Side-chain replacements in an antibody Fv against a Bacillales cytosolic protein

The target, a cytosolic protein from Bacillales: MEYTYPIDVDWSQEEMVAVISFFNAIEAYYESQVERELLMIRYREFKQVVPGKADEKNMFNDFKQQSGYDSYQVVKQAKQNPDQKTLKNS

The starting Fv: VH: QVQLVQSGAEVKKPGASVKVSCKASGYTFTRYSMHWVRQAPGQGLEWMGRIDAGNGDTKYAPRLQDRVTMTRDTSTSTVYMELSSLRSEDTAVYYCARSTRMFYSFQYWGQGTTVTVSS VL: DVVMTQSPLSLPVTLGQPASISCKSSQSELPLLMALFLNWFQQRPGQSPRRLIYEGSIRDSGVPDRFSGSGSGTDFTLKISRVEAEDVGVYYCMQYLQYPPTFGQGTRLEIK

Modelled complex:
């Protein structure tokens, strides 16, 4: 991989896919839009790899520092708006 | 709206340098990376490198790294690509394209800048 | 460098018929990850490239649903279910899983 990402070298390929896919959905929210269901599926898969709240918080903070995107707020929006098919930064 | 507007066409002699600009608007410039991709006449696309607009970090294609320099000016939201020691095979259309810092998605492209290198 | 091989390089199609473009990667070390870093672009005559598909299969905003991307591992496909006149142009796949990012050679789609 050519760019810096908070990836644990001990993860399997499947675990790397789950973590990267989740942050791709966060980027889509800010760049254009993301389907709520896709985001929630990817968040659940991310949580299988990163189950601890402290580890999740550290990864979200690191990603926000690098990208400016607030993963916590995006997941919160998805959970609070179960009737919305698509989510975007408004 | 996101817009990337590039500087005008250039005609250069071999051995000279060219500096192409890409002015960004419609988004927070410092949150993204800008890439340069060129296309020789009748040919495909070649990635040249990228610059992180926020911190100025660069990464260049290995074949070009001795000749290419990318810079940015955050006060004007403009990225520059300079290619030195020009050769006839550097004749191409040069595009800027935006990505996020993490993923080279290339969602937005400039209109292209034609650089012609001829004797 | 990772070589992205497209086929066919020239694709004449009758209006309203399907089109299919193959893109194969020379790199197989991270087959599960390649799709996340695989994009498809369309370049209409005289225009800049336009992203159609990202993550191997997700249509960009404003891209008609007649375009679809699929594939995994080293093999990826762009399909157009019913070709329209506005689809004329050159189509490129691109990978950025491994440095440097590389494009396929392009597939020129033309109406016969």
């Amino acid at each position: 991989m050519e760019y810096t990402y908070p990836i644990d070298v001990d993860w399997s390929q499947e675990e790397m896919v789950a973590v990267i896919s989740f942050f791709n959905a966060i980027e889509a929210y800010y760049e254009s839009q993301v389907e709520r269901e896709l985001l929630m599926i990817r968040y659940r898969e991310f949580k299988q790899v990163v189950p601890g709240k402290a580890d999740e918080k550290n990864m979200f903070n690191d990603f926000k520092q690098q990208s400016g995107y607030d993963s916590y707020q995006v997941v919160k929006q998805a959970k609070q708006n179960p009737d919305q098919k698509t989510l975007k930064n408004s | 709206q996101v817009q990337l507007v590039q500087s005008g066409a250039e005609v250069k002699k071999p051995g000279a340098s060219v500096k192409v600009s890409c002015k960004a608007s419609g988004y927070t410039f410092t949150r993204y990376s800008m890439h340069w991709v060129r296309q020789a006449p009748g040919q495909g696309l070649e990635w040249m490198g990228r610059i992180d607009a926020g911190n100025g970090d660069t990464k260049y294609a290995p074949r070009l790294q001795d000749r290419v320099t990318m810079t940015r000016d955050t006060s004007t939201s403009t990225v520059y690509m300079e290619l030195s020691s020009l050769r006839s095979e550097d004749t191409a259309v040069y595009y800027c394209a935006r990505s996020t810092r993490m993923f080279y998605s290339f969602q937005y492209w400039g209109q292209g800048t034609t650089v012609t290198v001829s004797s | 460098d990772v070589v992205m091989t497209q086929s066919p390089l020239s694709l004449p199609v009758t209006l309203g018929q399907p089109a299919s473009i193959s893109c194969k990667s020379s790199q197989s070390e991270l087959p599960l990850l390649m799709a996340l870093f695989l994009n498809w672009f369309q370049q209409r005559p005289g225009q800049s490239p336009r992203r159609l598909i990202y993550e191997g299969s997700i249509r960009d905003s404003g891209v008609p649903d007649r375009f679809s991307g699929s594939g995994s591992g080293t093999d990826f496909t762009l399909k157009i279910s019913r070709v329209e006149a506005e689809d004329v142009g050159v189509y490129y796949c691109m990978q950025y899983l491994q440095y440097p990012p590389t494009f396929g050679q392009g597939t020129r789609l033309e109406i016969k």

The site combines a helical surface of the target with its N-terminal loop. At the start, the antibody's CDR-L1 covers target Met16, Val17 and Ile20, while CDR-H3 reaches target Tyr5, Glu27, Glu31 and Phe63. Numbering is sequential along each chain. All structures and binding effects here come from computation rather than measurement. Each step is compared with the parent sequence, the best design so far.

1. What does light-chain P101L do in CDR-L3? Prediction: It is computed to be strongly favorable and is kept. Neither proline nor leucine holds a steady contact with the target, but heavy-chain Tyr104 now rests against target Glu27 and Ala28, its backbone hydrogen-bonding to Glu27. Removing the rigid proline may let neighboring loops settle differently.

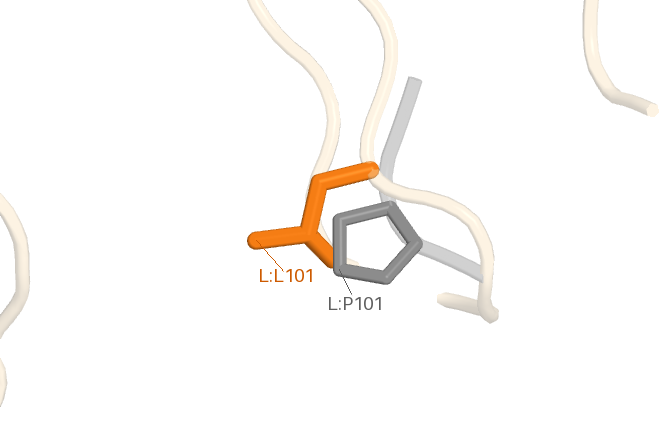
Light-chain P101L, old side chain gray and new orange, with no target residue (blue in other close-ups) near enough to draw. Throughout, dashed lines are the polar contacts of just the one model drawn; some don't hold up in repeat predictions, and the text doesn't count them.

2. How does light-chain D60A, in CDR-L2, fare? Prediction: It comes out ahead in the model and is carried forward. This position also lacks lasting target contacts, before and after. The pose shifts: heavy-chain Lys59 gains a salt bridge to target Glu2, heavy-chain Tyr104 moves from target Glu27 to Thr4, and heavy-chain Tyr32 loses its hydrogen bond to target Tyr69. The benefit appears indirect.

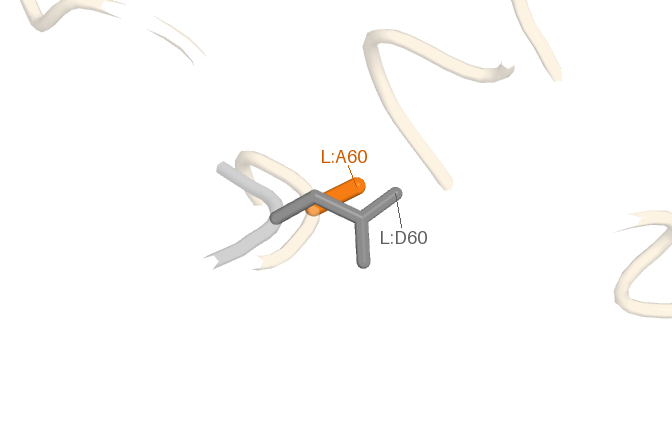
Light-chain D60A, with no target residue near enough to draw.

3. What follows from heavy-chain F106L with light-chain E29T? Prediction: The pair is computed to be favorable and joins the parent sequence. Heavy-chain position 106 has no steady target contact either way, and light-chain Thr29 keeps the backbone hydrogen bond that glutamate makes to target Gln13. Light-chain Leu33 gains packing on that glutamine, but the contacts do not show which replacement helps.

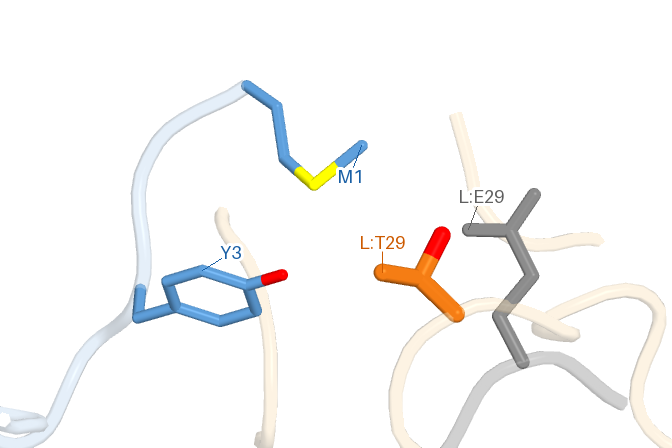
Light-chain E29T with target Met1 and Tyr3.

4. How does heavy-chain F103R with light-chain T29M compare? Prediction: The variant is far less likely to bind, by the model, which finds no reliable pose. In the parent sequence, heavy-chain Phe103 of CDR-H3 nestles among target Tyr5, Ile20, Phe23, Asn24, Glu27 and Phe63. Charged arginine probably suits this largely nonpolar pocket poorly, though the methionine may contribute.

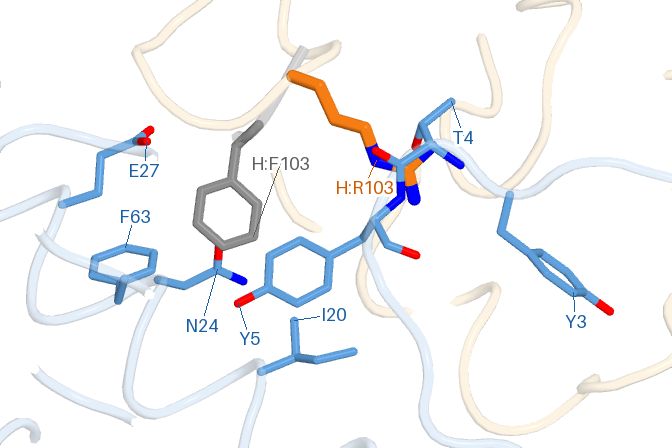
Heavy-chain F103R, overlaid on the parent's pose, with target Tyr5, Ile20, Glu27 and Phe63.

5. What is the effect of light-chain L30G in CDR-L1? Prediction: It is computed to be strongly unfavorable. The leucine lies against target Tyr3 and Gln13, and with glycine the Fv cannot be placed with confidence. Losing the side chain likely removes that packing and loosens the loop.

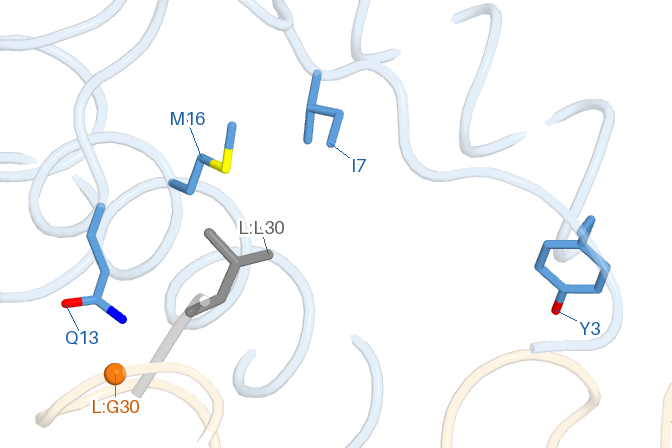
Light-chain L30G with target Tyr3, Ile7, Gln13 and Met16.

6. What happens with light-chain L33F and L97I together? Prediction: They fall far behind in the model, leaving the pose uncertain. Light-chain Leu33 ordinarily meets target Gln13, Met16 and Val17, while light-chain Leu97 touches target Tyr3 and pairs backbones with target Thr4. The ring may crowd the helix, or beta-branched isoleucine may disturb the pairing.

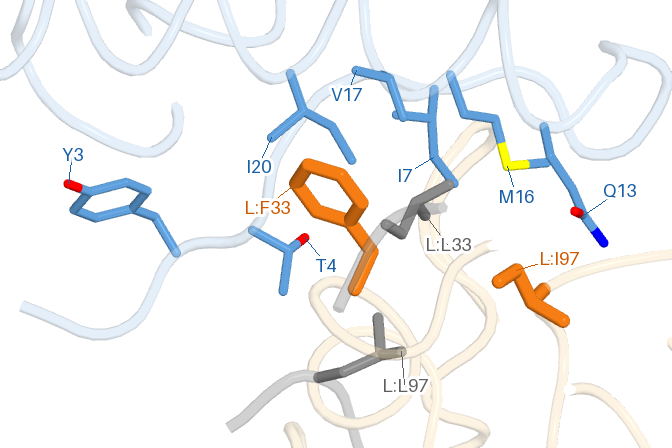
Light-chain L33F and L97I with target Tyr3, Thr4, Met16 and Val17.

7. Where does heavy-chain F103Y with light-chain F37L stand? Prediction: It comes out far behind in the calculation. Heavy-chain Tyr103 sits on target Asn24, Glu27 and Ala28, away from the aromatic residues that phenylalanine reaches. Light-chain Leu37 retains target Tyr5 but loses Ile20. Either loss of nonpolar contact could matter.

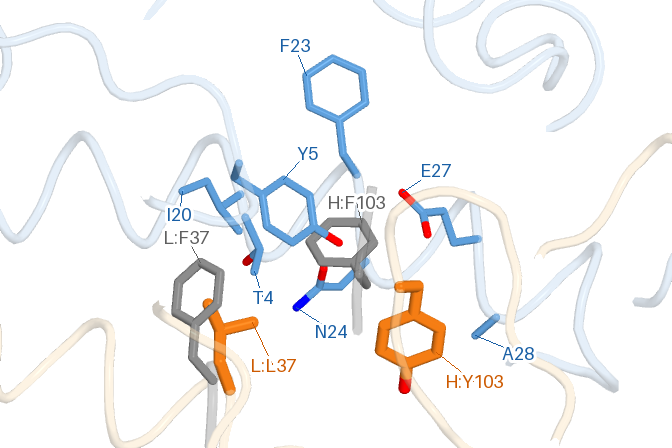
Heavy-chain F103Y and light-chain F37L with target Tyr5, Ile20, Asn24 and Glu27.

8. What does heavy-chain F103Y do alone? Prediction: By itself it is computed to be highly unfavorable. The ring again gives up target Tyr5, Ile20, Phe23 and Phe63, the pose shifts, and heavy-chain Tyr32 leaves target Glu31. Tyrosine adds only a hydroxyl, which suggests that the pocket lacks room or a hydrogen-bond partner for it.

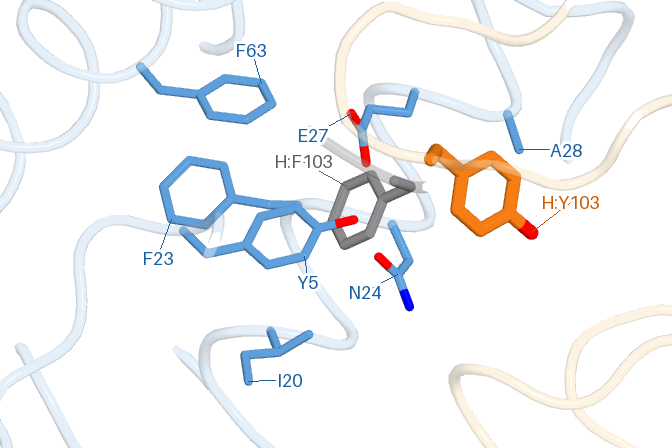
Heavy-chain F103Y with target Tyr5, Phe23, Glu27 and Phe63.

9. How does light-chain Q98D, in CDR-L3, compare? Prediction: Binding becomes much less likely, by the model. Glutamine lies along target Met1 and Tyr3, whereas the shorter, charged aspartate only grazes Met1. Heavy-chain Phe103 also loses target Ile20. A new salt bridge from heavy-chain Arg50 to target Glu2 apparently cannot repay the lost packing.

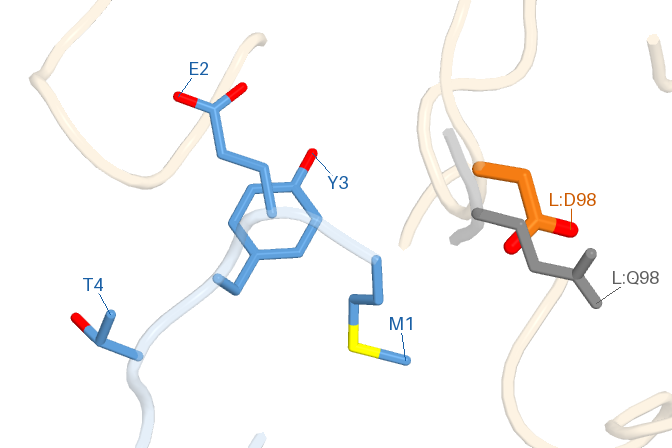
Light-chain Q98D with target Met1, Glu2, Tyr3 and Thr4.

10. What comes of heavy-chain R98T with light-chain L101I? Prediction: The computed effect is strongly unfavorable, and no dependable pose emerges. Heavy-chain Arg98 forms a salt bridge with target Glu31 that short, neutral threonine cannot make. Light-chain Leu101 merely brushes target Thr4, yet step 1 shows that this position matters, so either replacement could be responsible.

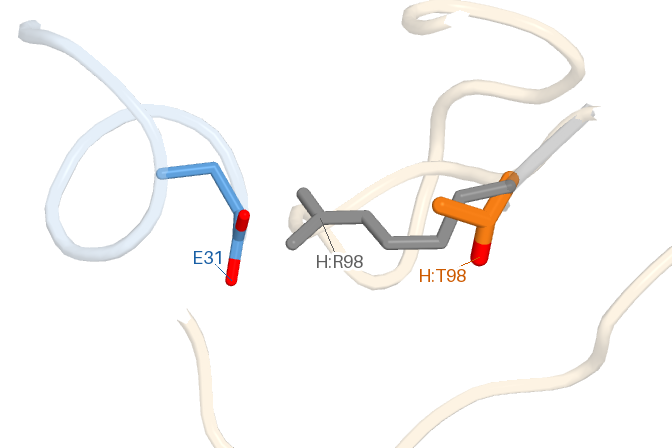
Heavy-chain R98T, overlaid on the parent's pose, with target Glu31.

11. How do heavy-chain T100K and light-chain P31L fare? Prediction: The model puts them far behind and cannot settle on a complex. Heavy-chain Thr100 fits against target Glu27 and Glu31, hydrogen-bonding to the former. Lysine offers a complementary charge but may be too long. Light-chain Pro31 has little contact with target Gln13, though it could help shape CDR-L1.

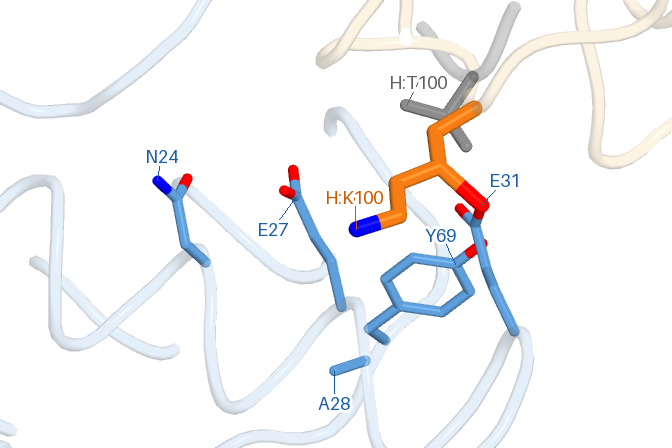
Heavy-chain T100K with target Glu27, Glu31 and Tyr69.

12. What about light-chain L30V with L32S? Prediction: This variant is much less likely to bind, by the model, and its placement is unresolved. In the parent sequence, these leucines together cover target Tyr3, Gln13 and Glu14. Shorter valine and polar serine probably cover that surface less well, although their effects cannot be separated.

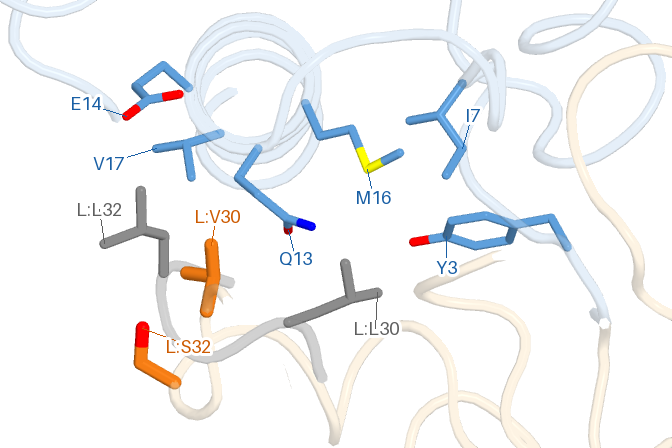
Light-chain L30V and L32S with target Tyr3, Gln13 and Glu14.

13. What results from heavy-chain F103I with light-chain L36I? Prediction: The pair is computed to be very unfavorable, with no trustworthy pose. Isoleucine lacks the flat ring that heavy-chain Phe103 brings to the pocket, and it branches earlier than light-chain Leu36, which rests on target Val17, Ile20 and Ser21. Both replacements stay hydrophobic, so shape seems to matter at one or both positions.

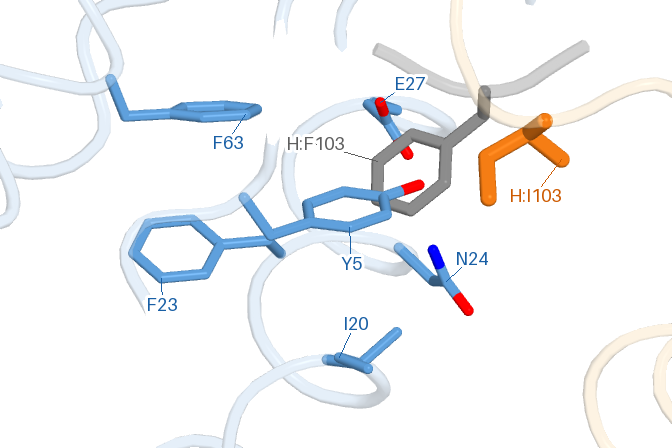
Heavy-chain F103I with target Tyr5, Ile20, Phe23 and Phe63.

14. How does light-chain F37I, in CDR-L1, compare? Prediction: It comes out far behind in the model. Phenylalanine spans target Tyr5 and Ile20, but isoleucine, like leucine in step 7, reaches only Tyr5. Heavy-chain Phe103 loses target Ile20 too, suggesting that the light-chain ring supports the surrounding nonpolar cluster.

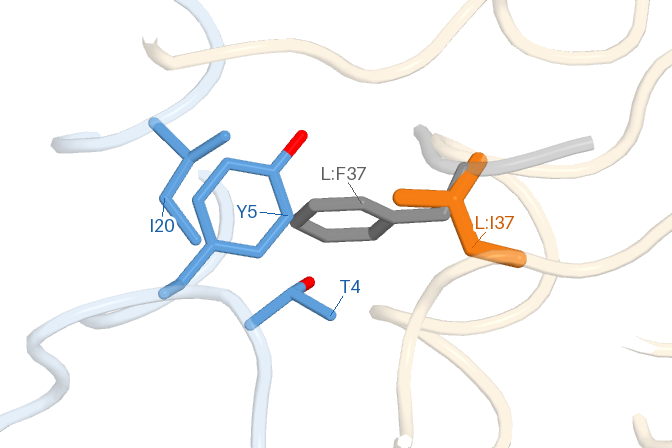
Light-chain F37I with target Thr4, Tyr5 and Ile20.

15. What does light-chain L33N do? Prediction: It makes binding far less likely, by the model, and yields no convincing pose. Asparagine is close to leucine in size, but its amide would face target Met16 and Val17. Together with step 6, this suggests a preference for a medium-sized nonpolar side chain.

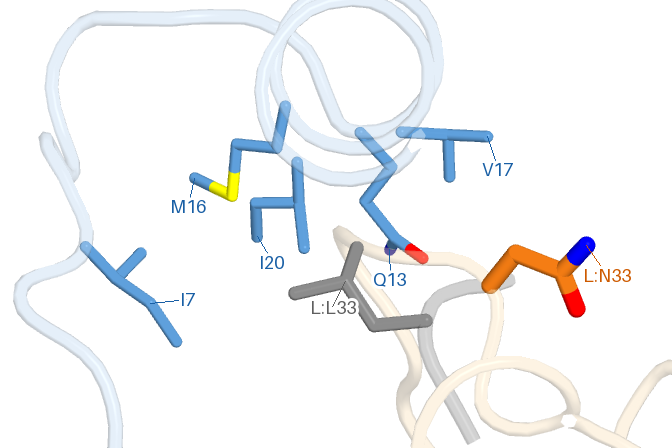
Light-chain L33N, overlaid on the parent's pose, with target Gln13, Met16 and Val17.

16. What is the effect of light-chain Y99F in CDR-L3? Prediction: It is computed to be about neutral, and the parent sequence stays. Either ring lies against target Glu2, Tyr3 and Thr4, and the backbone pairing with Glu2 persists. The hydroxyl therefore appears dispensable.

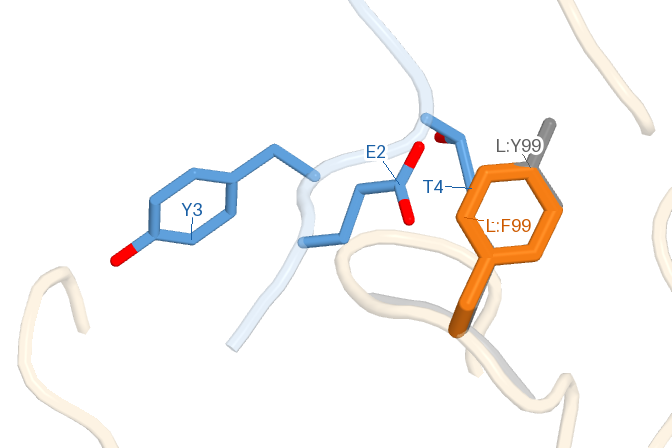
Light-chain Y99F with target Glu2, Tyr3 and Thr4.

17. How does light-chain L36T fare? Prediction: The model places it far behind, without a well-defined complex. Threonine is shorter and more polar than leucine and probably covers target Val17 and Ile20 poorly. Like isoleucine in step 13, it is also beta-branched.

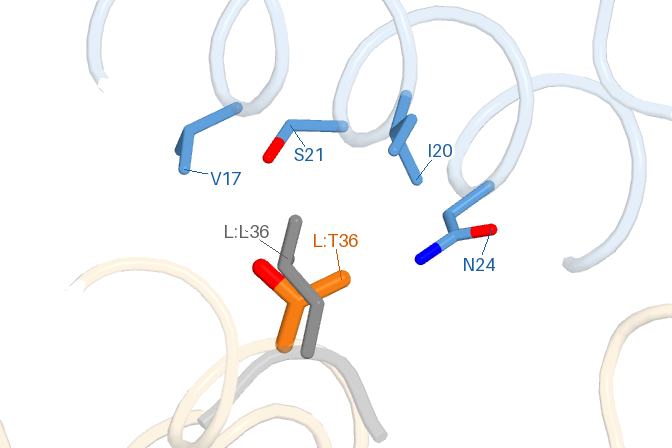
Light-chain L36T with target Val17, Ile20, Ser21 and Asn24.

The best design overall is that of step 3, far ahead of the start in the prediction. It carries heavy-chain F106L and light-chain E29T, D60A and P101L.

Its sequence: VH: QVQLVQSGAEVKKPGASVKVSCKASGYTFTRYSMHWVRQAPGQGLEWMGRIDAGNGDTKYAPRLQDRVTMTRDTSTSTVYMELSSLRSEDTAVYYCARSTRMFYSLQYWGQGTTVTVSS VL: DVVMTQSPLSLPVTLGQPASISCKSSQSTLPLLMALFLNWFQQRPGQSPRRLIYEGSIRASGVPDRFSGSGSGTDFTLKISRVEAEDVGVYYCMQYLQYPLTFGQGTRLEIK

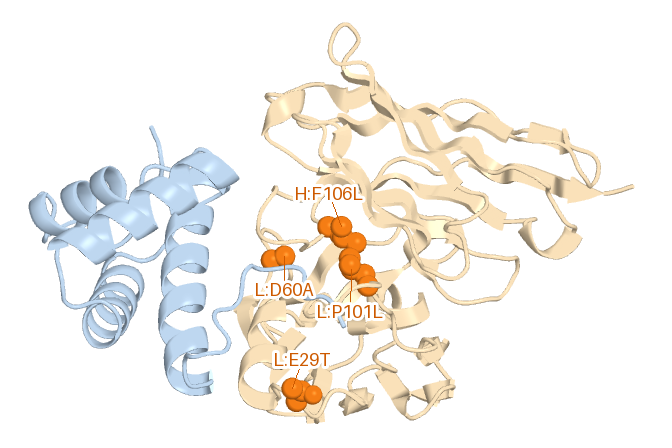
The final complex, target pale blue and Fv pale orange, with side chains that differ from the start as orange spheres.

The predictions favor phenylalanine at heavy-chain 103, in the pocket lined by target Tyr5, Ile20, Phe23 and Phe63, and another at light-chain 37 beside it. They favor leucines at light-chain 30, 32, 33 and 36, along the target helix from Gln13 to Ser21. At the target's N-terminus, CDR-L3 supplies backbone hydrogen bonds, with glutamine preferred to aspartate at light-chain 98 and either tyrosine or phenylalanine at 99. Heavy-chain Arg98 and Thr100 appear to suit target Glu31 and Glu27, though neither is tested alone.

The changes to avoid, by the model, are those that put polar groups on the nonpolar patches or shorten the side chains covering them, even when they look conservative. The computed gains come instead from positions whose side chains have little direct contact with the target.